# Designing a nanobody against a DUF721 protein

The target is a DUF721 domain-containing protein from a Saprospiraceae bacterium: MRKSNDQTLKDVLKEFVEQKKFKTRLSAKKLEALWHELFGALAGQYTEKVVYYNEIMTVHLSSSSLRKELMLNKPLILTQLNSRLKDQQVRDIEFR

The starting nanobody, numbered sequentially along its chain, is: EVQLVESGGGLVQAGGSLRLSCVASGINLANSNNAWYRQPPGNERDWVATIFGSFTAYADSVKGRFTVSRDNAKNTLYLQMNSLEPEDTATYYCWDWLSGIWGQGTLVTVSS

In silico complex, binder last:
């Protein structure tokens, strides 16, 4: 009984963690698609990957000059990104 | 309120040059991501060139022949097209990222 209850709680917590991991991966895929939609061919040519963790979107770029221009416009980019999202919000965006 | 108006298209012989203009009103182009796209007859709209701050990029098919630039005082985006080829025949559109607005397009026809 006590071990069964401990295993049940452990299983519930494990399932909760796996659901968060899956939801995080789906959010990253959705955000990557949105990034390509917003930036068009720039995204296609210069984006190496998009990751999303702890409400922070990180865009990895193959061009340092593009990275600098994006960093200068970060508040505007974040606003545009969030205006297209219905049920989630990106708290910050990083350009690496 | 926001408008983008392209001009400068026309008929030109292969090897020739054209300069397209896109005048913006209701927005300031200076800090936006602006692009030229083109739609060949019967085809999808393809990216041509982008300007974002001091950053410029070009489709492989136009590199070395086309130059995108912007005159912030005139709030105007330009596309200088040199060494034109029949494959460059298309309606050319300007696009502004901040507003999400496209222009009406200007037709470029390159004859052989």

No binder here has been made or tested; all structures and binding effects are predictions.

## N31->L + A57->L + L98->F

Relative to the starting sequence, N31->L + A57->L + L98->F strengthens the predicted association. In CDR2, A57 meets only target Y46, whereas leucine also reaches A41, L42 and Q45. In CDR3, L98 rests on target L76; phenylalanine adds L38, F39 and Q80, plus a backbone hydrogen bond to R84. In CDR1, position 31 moves from grazing target N73 to grazing L76.

Larger nonpolar side chains plausibly cover more of these helices, though we cannot divide the credit. This design becomes the parent sequence.

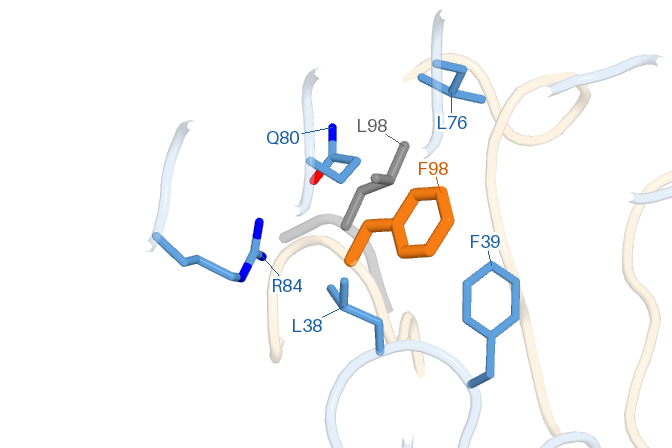
L98->F beside target L38, F39, L76, Q80 and R84, with the old binder laid onto the new pose (old side chain gray, new orange, target blue). Throughout, dashed lines are the polar contacts of just the one model drawn; the text goes by what most predictions agree on, which may be fewer bonds.

## L31->F + F98->E

If we introduce L31->F + F98->E, the predicted verdict is severe impairment. No reliable binding pose emerges. L31 hardly meets the target, so suspicion falls on glutamate, which would put a charge where a ring covers target L38, F39 and L76. We keep the parent sequence.

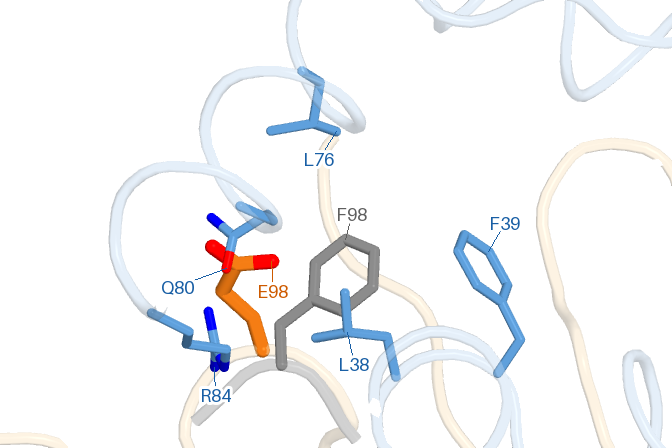
F98->E on the earlier pose, near target L38, F39, L76 and R84.

## N33->V + F98->V

What N33->V + F98->V does to predicted binding is reduce it sharply. The complex becomes uncertain. In the parent sequence, CDR1 residue N33 touches target F39 and hydrogen-bonds to the L38 backbone. Valine's side chain cannot form that bond, and at 98 it has much less reach than phenylalanine. Either loss could matter.

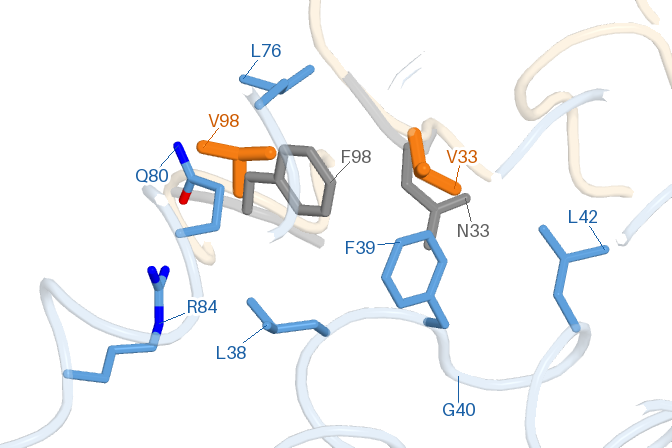
N33->V + F98->V on the earlier pose, near target L38, F39 and L76.

## F52->L + F55->L

Introduced into the parent sequence, F52->L + F55->L produces a large predicted loss, with no dependable pose. Look at what these CDR2 rings cover: F52 meets target F39, L42, E69, L70, N73 and I77, while F55 meets L42, Y46, S65 and L66. Two leucines remain hydrophobic but probably cannot fill the same space.

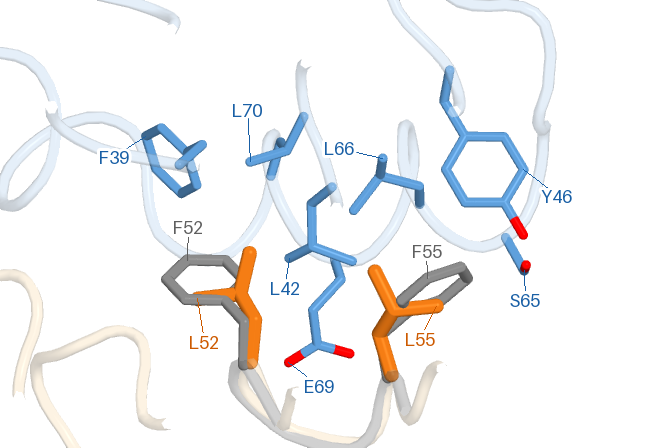
F52->L + F55->L on the earlier pose, near target F39, L42, Y46, L66 and L70.

## L31->T + L57->M + F98->Y

Relative to the parent sequence, L31->T + L57->M + F98->Y greatly weakens the modelled association. These substitutions look mild, yet the pose becomes unreliable. Tyrosine adds a hydroxyl near target L38, F39 and L76, methionine brings flexibility beside target L42 and Y46, and threonine makes position 31 more polar. We cannot single out a cause.

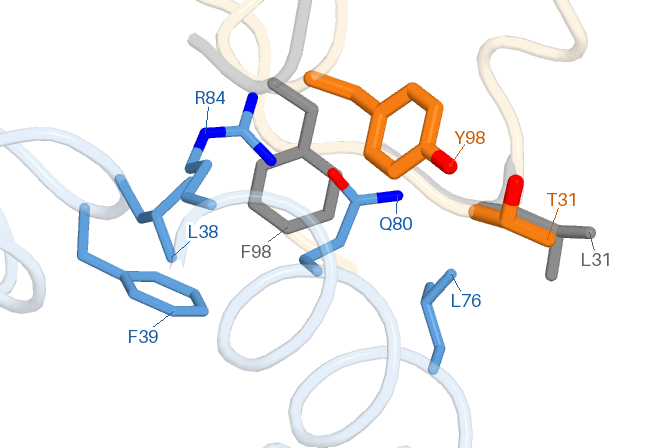
F98->Y + L31->T on the earlier pose, near target L38, F39, L76 and Q80.

## S99->A

With S99->A, the predicted verdict is a large improvement. Neither side chain at this CDR3 position touches the target consistently, and binder N33 actually loses its contact with target F39. The contacts do not explain the gain; perhaps alanine favors a loop shape that positions neighboring F98. We carry it forward.

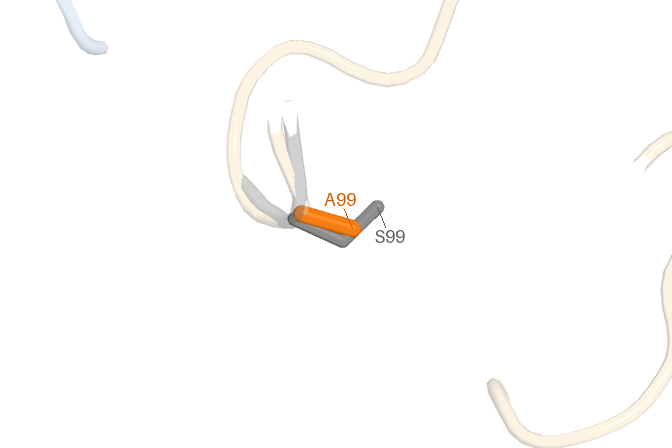
S99->A, with no target residue close enough to draw.

## S54->K + F98->S

The S54->K + F98->S variant reduces predicted binding sharply, leaving no credible pose. CDR2 residue S54 hydrogen-bonds to target E69 through both side chain and backbone. Lysine offers a complementary charge but may be too long for that geometry, while serine at 98 gives up the ring against target L38, F39 and L76.

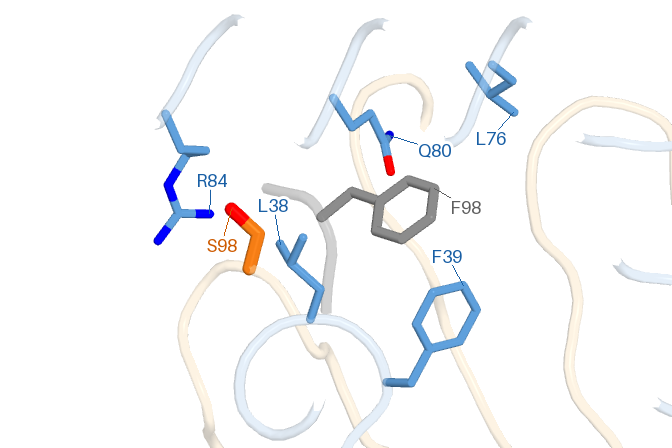
F98->S near target L38, F39, L76, Q80 and R84.

## F52->M + G53->A

In the parent sequence, F52->M + G53->A produces a large loss in computed binding. We get no trustworthy complex to inspect. Methionine replaces a rigid ring against target F39, L70 and I77 with a flexible chain. G53 only brushes target E69, but alanine could restrict the backbone shapes available to CDR2.

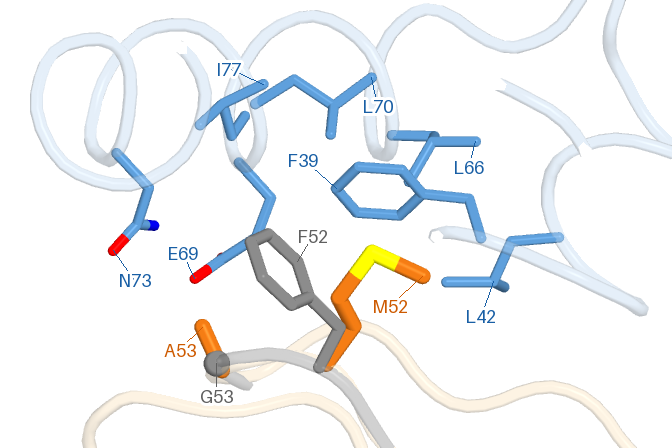
F52->M + G53->A on the earlier pose, near target F39, E69, L70 and I77.

## N33->T

Relative to the parent sequence, N33->T greatly weakens the predicted association. This single substitution is enough to leave the pose unresolved. Threonine can donate a hydrogen bond, but it is shorter than asparagine and branched, so it may fail to reach the backbone of target L38. Valine, tried earlier, shares that shape.

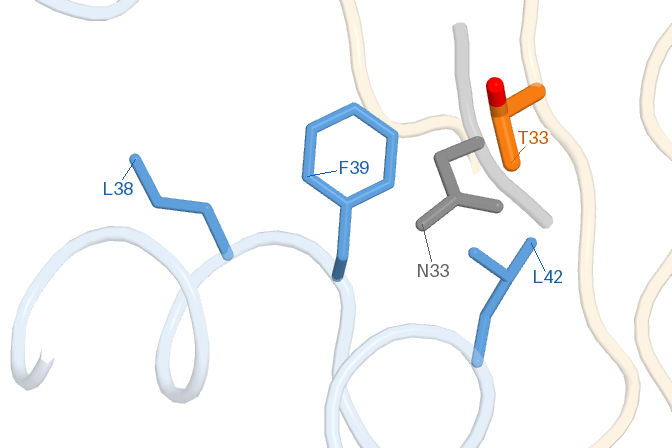
N33->T near target L38, F39 and L42.

## L31->F

If L31->F is introduced alone, the predicted verdict is essentially no change. Leucine now rests against target L76, and phenylalanine does the same without finding another partner. We keep leucine. This tolerance suggests that F98->E drove the earlier paired loss, although the parent sequence has since changed.

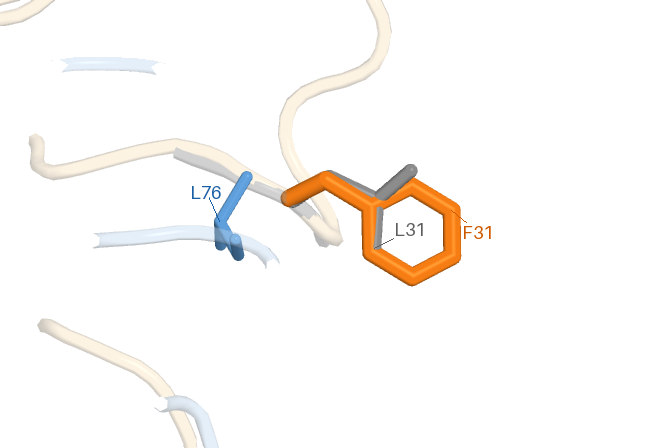
L31->F beside target L76.

## S54->Y

What S54->Y does to predicted binding is reduce it greatly. No convincing pose remains. Tyrosine retains a hydroxyl but holds it much farther from the backbone. I infer that the hydrogen bonds to target E69 depend on a compact side chain, which would also fit the design containing lysine here.

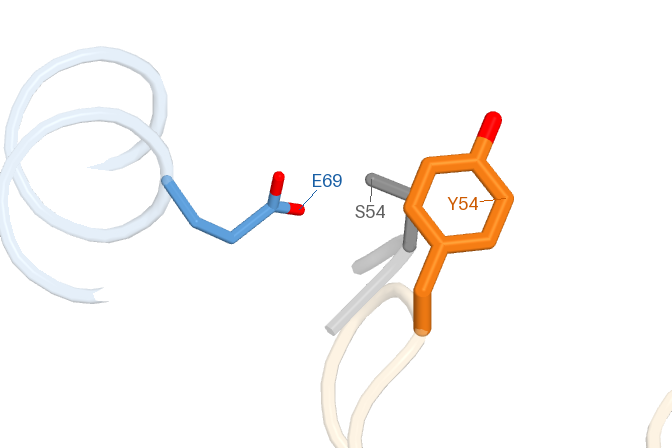
S54->Y beside target E69.

## N34->T + W97->D

Introduced into the parent sequence, N34->T + W97->D produces a predicted gain. CDR3 residue W97 lies against target L38 and G40; aspartate keeps only L38. CDR1 position 34 makes no lasting target contact either way, while binder N33 regains target F39.

A smaller residue at 97 may let its neighbors settle, or threonine may help the loop, but the contacts offer no clear answer. Both substitutions enter the parent sequence.

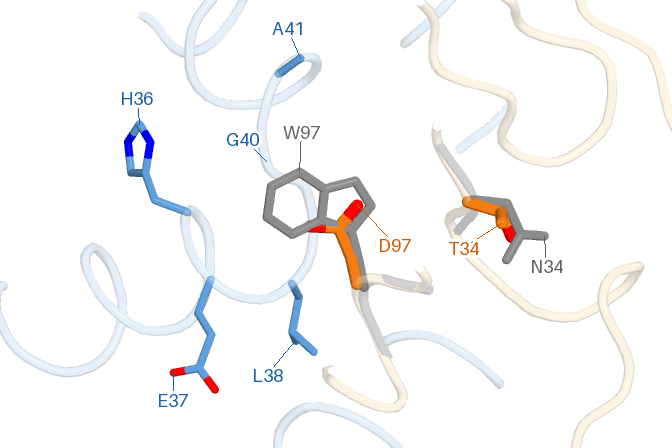
W97->D + N34->T near target E37, L38, G40 and A41.

## T50->S + D97->N

Relative to the parent sequence, T50->S + D97->N leaves the modelled association about the same. In CDR2, serine preserves threonine's contact with target L42. Asparagine keeps target L38 and adds a hydrogen bond to the E37 backbone, with no net benefit for the pair. A charge at 97 thus seems dispensable, but we retain T50 and D97.

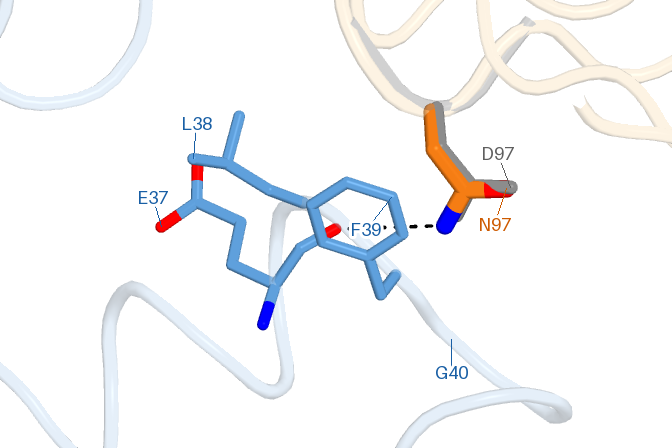
D97->N near target E37, L38, F39 and G40.

## N33->M + D97->Y

With N33->M + D97->Y, the predicted verdict is severe impairment. Here we do have a pose. Methionine touches target F39 and L42 but loses the hydrogen bond to the L38 backbone, and tyrosine trades target L38 for F39 and G40. Binder L31 also loses target L76, and binder F52 loses F39. The added bulk may displace useful contacts, on top of the missing bond.

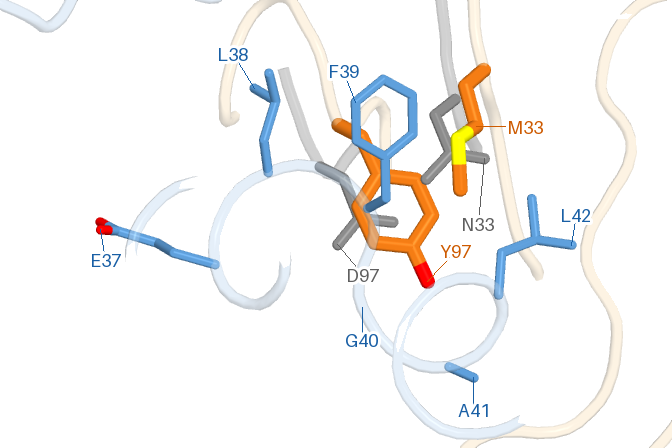
N33->M + D97->Y near target L38, F39, G40 and L42.

## F52->Y + S54->I + L57->D

The F52->Y + S54->I + L57->D variant reduces computed binding sharply, and its placement is uncertain. Tyrosine brings a hydroxyl toward target F39, L70 and I77, isoleucine removes the hydroxyl that bonds to target E69, and aspartate puts a charge against target L42 and Y46. Any of these could contribute.

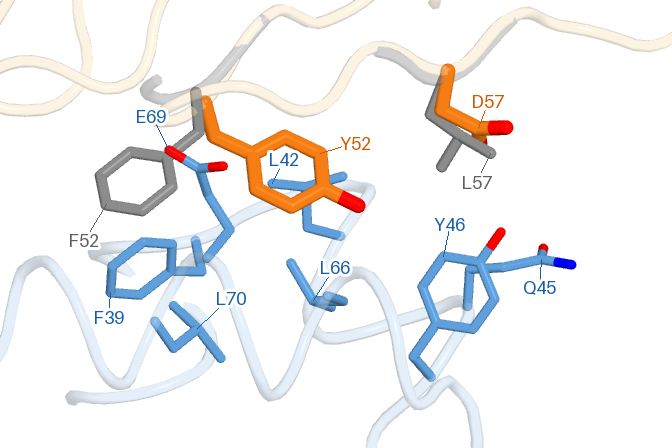
F52->Y + L57->D on the earlier pose, near target F39, L42, Y46 and L70.

## L31->I + F52->Y

In the parent sequence, L31->I + F52->Y produces a large predicted loss. Isoleucine keeps the contact with target L76. Tyrosine gains target L42 and a hydrogen bond to N73 but loses I77, while binder F55 loses target E69. The hydroxyl may shift the ring from its preferred seat, though we cannot rule out a cost from isoleucine.

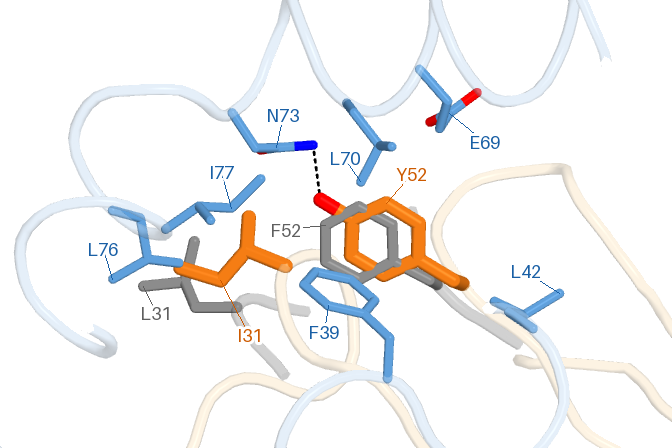
L31->I + F52->Y near target F39, L70, N73, L76 and I77.

## L31->F

Relative to the updated parent sequence, L31->F does not appreciably alter the predicted association. Once again, both side chains meet only target L76, so the extra ring surface seems to go unused. Leucine stays.

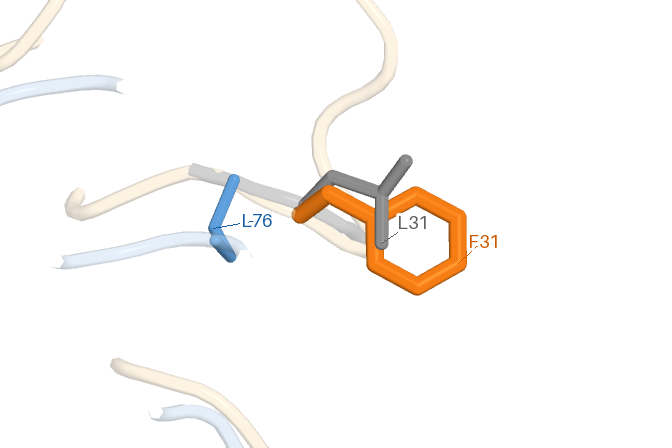
L31->F beside target L76.

## What this target wants from a binder

The best design carries N31->L + N34->T + A57->L + W97->D + L98->F + S99->A. It has a confidently modelled interface and is predicted to bind far better than the start.

Its sequence is: EVQLVESGGGLVQAGGSLRLSCVASGINLALSNTAWYRQPPGNERDWVATIFGSFTLYADSVKGRFTVSRDNAKNTLYLQMNSLEPEDTATYYCWDDFAGIWGQGTLVTVSS

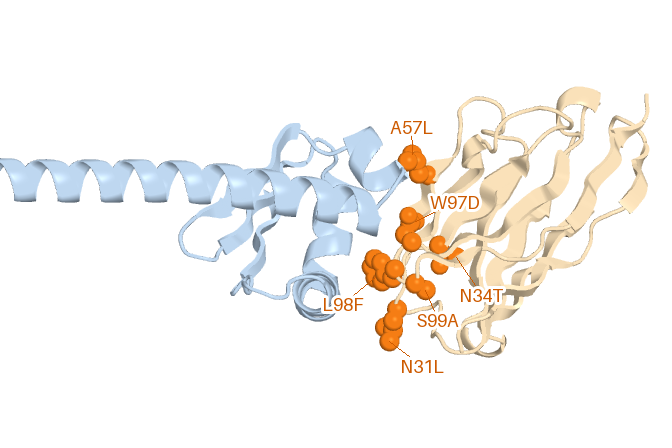
The final complex, with the target pale blue, the binder pale orange and side chains differing from the start as orange spheres.

The predictions favor broad hydrophobic coverage of the target's helices. Binder F52 covers target F39, L70 and I77; F55 covers L42, Y46 and L66; and F98 covers L38, F39 and L76 while its backbone bonds to R84. Binder L57, T50 and framework W47 extend that surface across target A41, L42, Q45 and Y46. Every design that replaces one of the three phenylalanines fares much worse, although always alongside another substitution.

They also favor two compact polar anchors: binder N33 to the target's L38 backbone, and binder S54 to target E69. A single substitution at either can undo the predicted complex. Binder position 31 accepts leucine or phenylalanine, 97 appears to suit a small polar residue, and alanine beats serine at 99 without any steady target contact.

The predictions argue against shrinking the rings, placing charges on the nonpolar patches, replacing the anchors, or trading established packing for an extra hydrogen bond.